Designing a nanobody against a Brevundimonas DUF922 protein

The target was a DUF922 domain-containing protein from Brevundimonas, or possibly one domain of it.

Target sequence: MAEALFLALLLQAFAGDVEFPGIEIQTYTIDDAATSSLREAMRSARLHTADGGRAVVRTDWRYDWRWARSRDGACVAESARTEAKVVMTVPVISLTTSFDDRELERFATFVDGLMDYERGRLALIDQGRERSDSAMRGASNCAEMEAAARAVHLDTVRRIAEYETQNTAARDRLVF

Starting nanobody: EVQLVESGGGLVQAGGSLRLSCVASGITIRIHLLAWYRQPPGNERDWVATIYFFLRDYADSVKGRFTVSRDNAKNTLYLQMNSLEPEDTATYYCWDNNNKIWGQGTLVTVSS

Modelled complex:
Amino acid sequence: MAEALFLALLLQAFAGDVEFPGIEIQTYTIDDAATSSLREAMRSARLHTADGGRAVVRTDWRYDWRWARSRDGACVAESARTEAKVVMTVPVISLTTSFDDRELERFATFVDGLMDYERGRLALIDQGRERSDSAMRGASNCAEMEAAARAVHLDTVRRIAEYETQNTAARDRLVF
Amino acid sequence: EVQLVESGGGLVQAGGSLRLSCVASGITIRIHLLAWYRQPPGNERDWVATIYFFLRDYADSVKGRFTVSRDNAKNTLYLQMNSLEPEDTATYYCWDNNNKIWGQGTLVTVSS
């Protein structure tokens, strides 16, 4: 069983619509060491997800929150910032493999579709980052800032789950 | 038989622009993780930029000045370099992460 090789890369921006400071690209290899079928090689190399499933592309994310304190120890709401830490783990195919051009083209089309689906999730994470900044900056004290940040994080998780539900049919049509 | 061939290097004045190309053969770059590296005179190769599908990333030293792109129909990777500085002087290499293969390099010299 091939284990993914990780390369830590920091992605500053997506094309036009989404900015993600702190995005990291990690990779894993698909090869023909155990099978000459690209479908089987990909199925076997799939990543584990937190819900117990498997995925070809995995996006892991969290928010980190930061703010300054005044000389009196009060939280400075205007200084509140949310960083989204995102790691996308993606497949690369080794060309020492016996996979033919038709299989590779189907792979390219399949991964394009998965990446477009992940783009929607990434957009929601970035929108949540902005809402988190706004909510913290509107808080009256430290406890309210932390509660606001936590509430937006939970709301973002909920919006992603709704996105997944709304897009189940489209994602299920991505068949390799 | 996989080959990467860079071109577009040359001498340019500080503040100028160049576009580097990397033509691939023996692979279909659409599914590859590709990168640009550079080796300043007397130094080790430094990472410059990476592209994978719609994802792009850049070294801090080139952010906002350099743009990596590709044309899948031409099987070509590009590096658009703007606002060039003397410290950008280096041999530029393209890298195919999937096959661990380097191109031969193209020299960029930025004069002050």

The site combined a helical face, from target D101 to R119, with strands and loops around target I23–T27 and M88–L95. Numbering runs sequentially along each chain, not by an antibody scheme. All structures and binding outcomes were computed, not measured.

Candidate 1 carried I31P in CDR1, the first binding loop, and Y52F, F54I and L55V in CDR2. Binder I31 had rested on target L104, F107 and A108, Y52 had hydrogen-bonded to the target P91 backbone, and binder F54 and L55 had both met target M115. The set was predicted to be severely damaging, and no reliable pose emerged. Proline may have distorted CDR1, and phenylalanine lacks tyrosine's hydrogen-bonding hydroxyl.

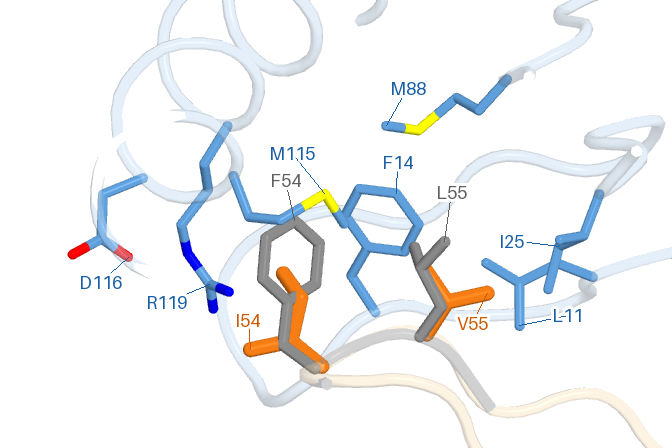
F54I and L55V on the earlier pose near target M88, M115 and R119, with old side chains gray, new ones orange and target residues blue. Only one of the repeated predictions is pictured each time, with dashes for its possible hydrogen bonds; the text follows the consensus of the predictions, so the two can differ.

Candidate 2 paired L55N with D57S. Binder L55 had nestled against target I25, M88 and M115, while binder D57 had no lasting partner. Predicted binding weakened sharply. The pose shifted and neither new residue held a contact, suggesting that polar asparagine suited this hydrophobic patch poorly.

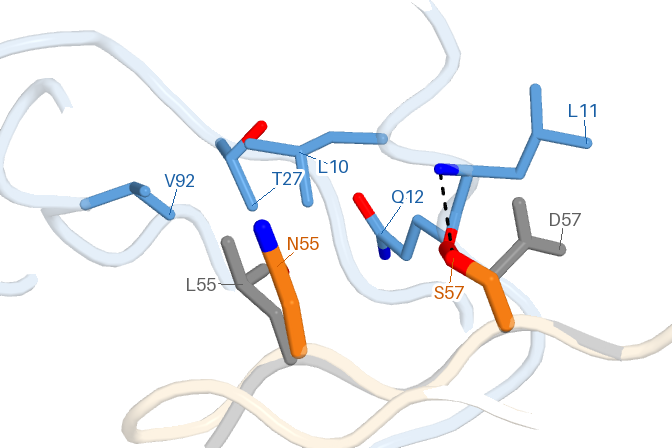
L55N and D57S near target T27 and V92, with the old binder overlaid on the new pose.

Candidate 3 combined Y52L, F53D and F54Y with N97L in CDR3. The three rings had covered target V90, V111, D112, M115 and R119, and binder N97 had grazed target T27 and V92. These swaps were predicted to be highly damaging. Placement was uncertain, but a carboxylate beside target V111 and D112 could have suffered both burial and repulsion.

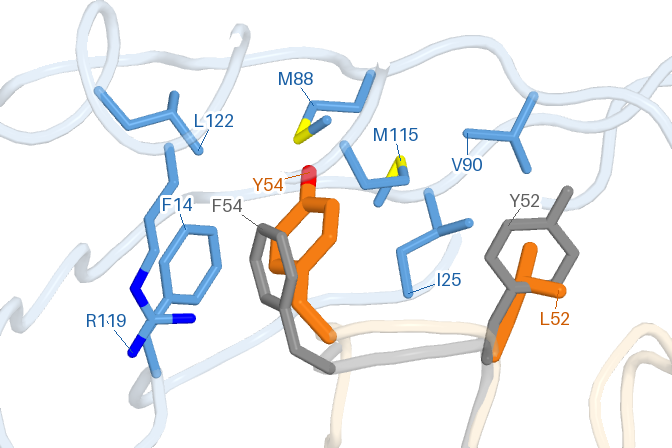
F54Y and Y52L on the earlier pose near target V90, M115 and R119.

Candidate 4 introduced I27M, R30K, Y52R and N97S. Binder R30 had formed salt bridges with target E105 and D112, and binder Y52 had lain on target V90; the other two made little or no contact. Binding was predicted to weaken greatly, with no dependable pose. One possible cause was a charge replacing a ring over hydrophobic surface.

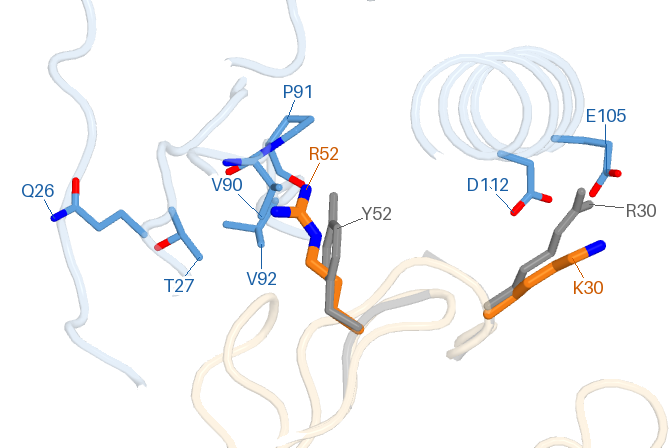
Y52R and R30K on the earlier pose near target V90, E105 and D112.

Candidate 5 made two swaps, Y52D and F53L. The tyrosine had engaged target V90 and P91, and the phenylalanine target V111, D112 and M115. The predicted damage was large, and the nanobody could not be placed reliably. At least one of these rings, which together spanned strand and helix, probably mattered.

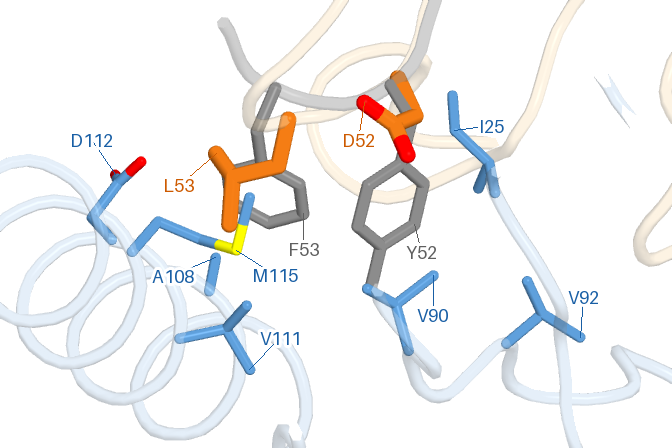
F53L and Y52D on the earlier pose near target V90, V111 and M115.

Candidate 6 carried I31F, F53I, N98D and N99Y. Binder I31 and F53 had leaned on the helix, N98 had hydrogen-bonded to the target I93 backbone, and binder N99 had touched target L95. The combination was predicted to weaken binding severely. With all three loops altered and no trustworthy pose, no single cause could be assigned.

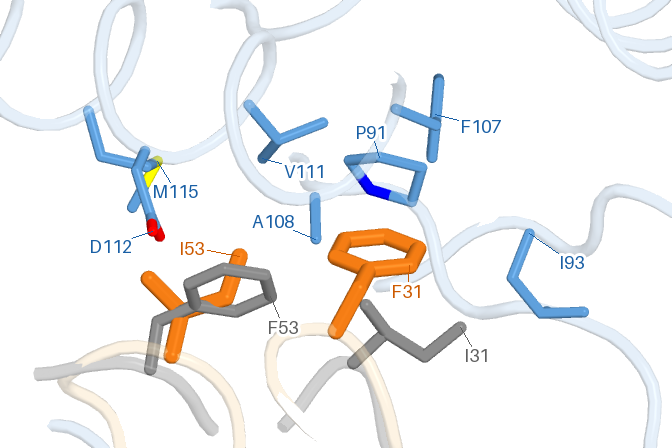
I31F and F53I near target F107, A108 and V111.

Candidate 7 brought together F53I, L55F, Y58W and N99H. Binder F53 and L55 had shared target M115, binder N99 had met target L95, and binder Y58 had no regular contact. The swaps were predicted to be very damaging and left the pose unresolved. Binder positions 53 and 55 stayed hydrophobic, so shape may have mattered too.

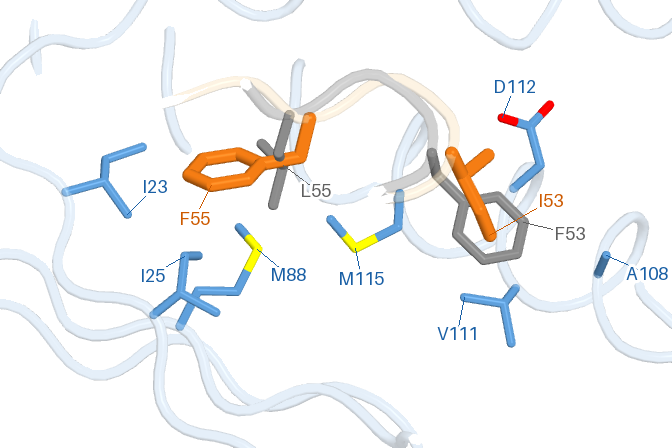
L55F and F53I near target I25, M88 and M115.

Candidate 8 paired F54D with Y58F. Binder F54 had lain against target M115 and R119, whereas binder Y58 lacked a steady partner. The pair was predicted to be advantageous and became the working design. Binder D54 formed a salt bridge with target R119, and binder V2 gained contact with target L95. Binder F58 remained unengaged, so charge pairing was the likelier explanation, though it was not tested alone.

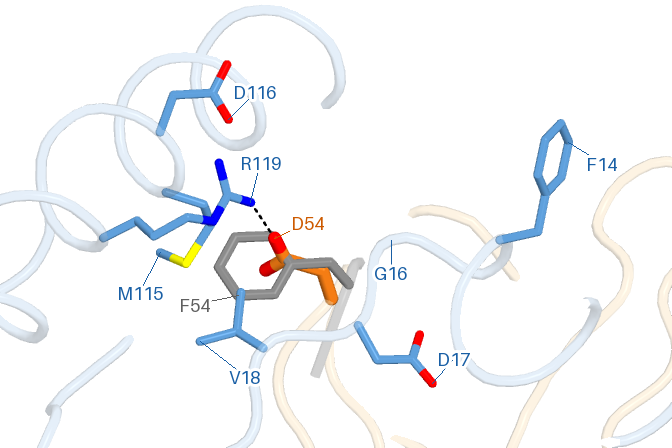
F54D near target M115, D116 and R119.

Candidate 9 introduced R30K, Y52R, F53L and N98S. The arginine had paired with target E105 and D112, the rings had covered surface around target V90, F107 and V111, and the asparagine had held target V92 and I93. Modelled binding weakened steeply, with no reliable placement. Disturbing both the aromatic packing and its flanking polar bonds may have been responsible.

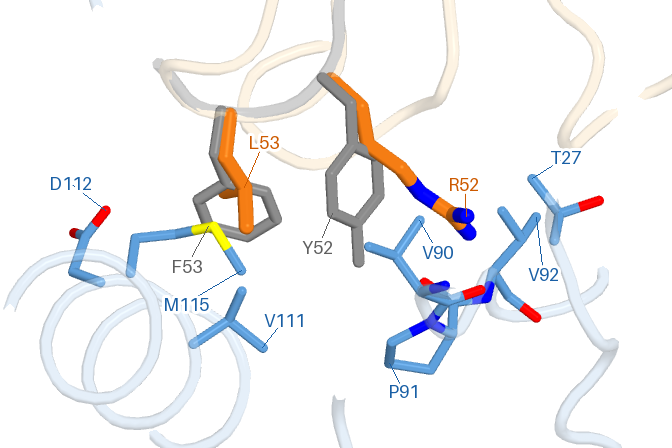
Y52R and F53L on the earlier pose near target V90, P91 and V111.

Candidate 10 combined D54E and N98R, replacing the partners of target R119 and of target V92 and I93. It was predicted to weaken binding. In a different pose, binder R98 paired with target D101, while binder E54 lay on target V90 and M115, near the like charge of target D112. Keeping an acid had not preserved the original salt bridge, though either swap could have moved the binder.

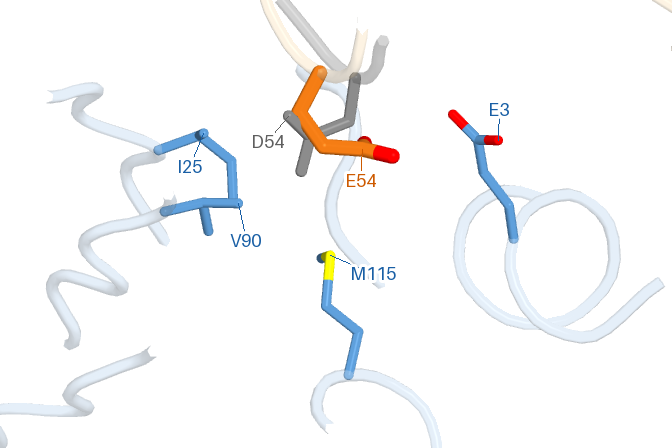
D54E near target V90 and M115, with the old binder overlaid on the new pose.

Candidate 11 carried L33R and N98D. Both old residues had touched target V92, and the asparagine had also bonded to the target I93 backbone. Heavy damage was predicted, and the pose was uncertain. Charges beside valine were probably unfavorable, and aspartate lacks asparagine's hydrogen-bond donor.

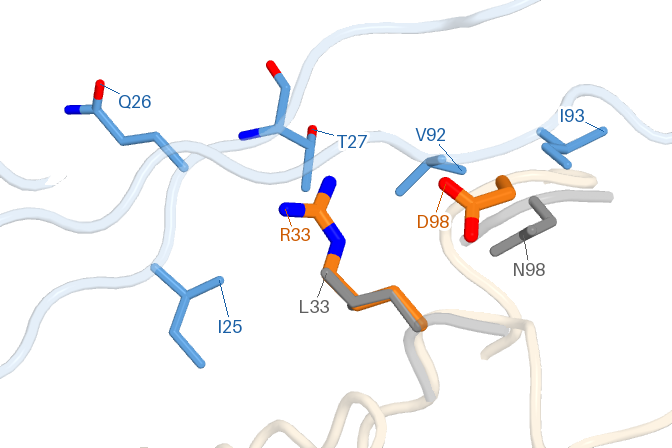
N98D and L33R on the earlier pose near target V92 and I93.

Candidate 12 paired I31G with D54V. The isoleucine had covered target L104, F107 and A108, and the aspartate had bridged to target R119. Binding was predicted to weaken greatly. Glycine only brushed target A108, valine made only glancing contacts, and binder V2 left target L95. Lost packing and lost charge pairing plausibly both contributed.

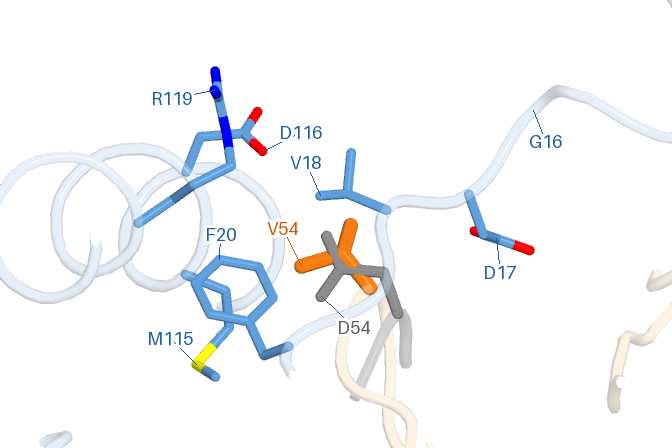
D54V near target M115, D116 and R119.

Candidate 13 combined T28N and D57S. Binder T28 had no stable contact, and D57 had skimmed target I23, E24 and I25. Predicted to strengthen binding, both swaps entered the working design. Binder S57 hydrogen-bonded to the target I23 backbone and touched target I25, while binder N28 stayed free. A small neutral hydroxyl may have suited this strand better than an acid near target E24. That also pointed to L55N as the likelier problem in candidate 2.

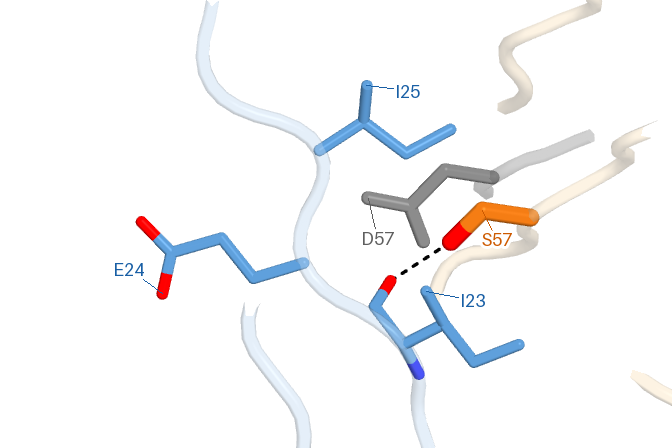
D57S beside target I23, E24 and I25.

Candidate 14 introduced I29F, H32R, R56T and N97E. The first three old residues had no persistent contacts, and binder N97 had grazed target T27 and V92. The set was predicted to be advantageous and was carried forward. Binder E97 settled against target V92, binder N28 reached target L104, and binder N98 added packing and a backbone-to-backbone hydrogen bond with target L95. Binder F29, R32 and T56 made little or no contact, and R30 lost its bridge to target E105. A closer CDR3 fit may have outweighed that loss, but no swap was isolated.

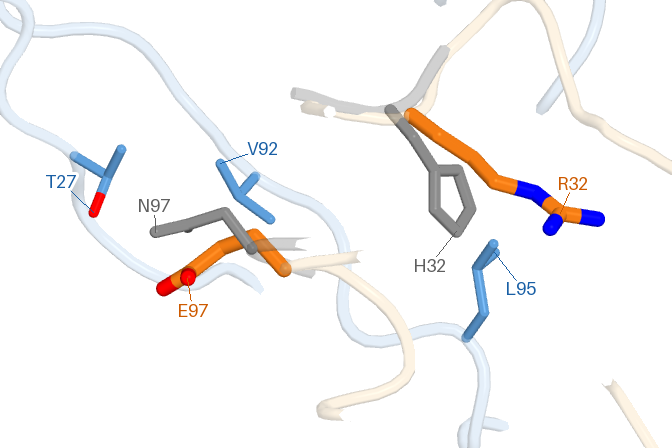
N97E and H32R near target T27, V92 and L95.

Candidate 15 carried I27R, R32I, N98I and N99D. Binder I27 and R32 had brushed target D101 and L95, respectively; binder N98 had bonded to the backbone of target I93 and L95, and binder N99 had rested on target L95. The swaps were predicted to be damaging. Binder R27 gained a salt bridge to target D101, and binder D99 hydrogen-bonded to target S94 and L95. However, binder I98 kept neither hydrogen bond, and packing on target F107 by binder F53 and on target V92 by binder E97 disappeared. These losses apparently exceeded the gains.

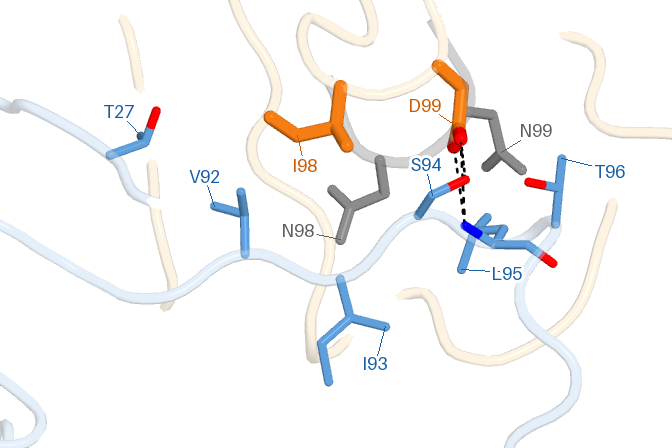
N98I and N99D beside target V92, I93, S94 and L95.

Candidate 16 paired I31N with L33I. Binder I31 had covered target L104, F107 and A108, and binder L33 had met target V92. Predicted binding weakened sharply. In a shifted pose, binder I33 reached target T27, V90 and V92, but binder N31 kept only target F107. A polar amide probably replaced isoleucine poorly on this hydrophobic face.

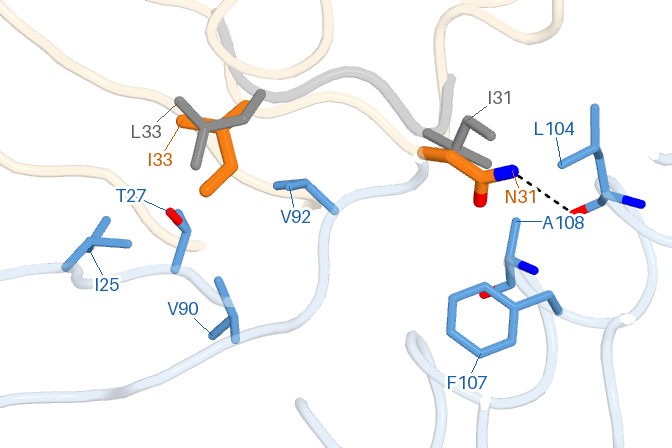
I31N and L33I near target V92, L104 and F107.

The best design was candidate 14, predicted to bind far better than the start. It carried T28N, I29F, H32R, F54D, R56T, D57S, Y58F and N97E.

Final sequence: EVQLVESGGGLVQAGGSLRLSCVASGINFRIRLLAWYRQPPGNERDWVATIYFDLTSFADSVKGRFTVSRDNAKNTLYLQMNSLEPEDTATYYCWDENNKIWGQGTLVTVSS

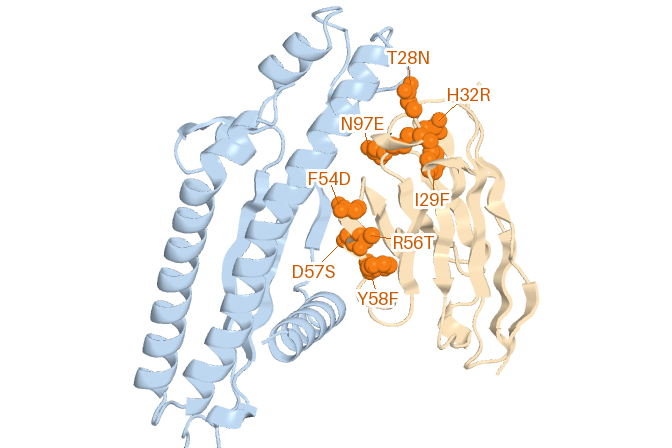
The final complex, with the target pale blue, the binder pale orange and side chains that differ from the start as orange spheres.

The predictions favored a closely shaped hydrophobic core: binder I31 and F53 on the helix around target F107, binder Y52 on target V90 and bonded to the target P91 backbone, binder L55 against target I25 and M88, and binder L33 on target V92. Around that core, they favored binder R30 opposite target D112, the short acid of binder D54 opposite target R119, and neutral polar binder S57 and N98 bonding to the target backbone. Every candidate that reshaped the core, made it more polar or replaced binder N98 was predicted to weaken binding, even when it gained contacts elsewhere. The predictions therefore favored avoiding such swaps, although grouped changes left each position's individual contribution an inference.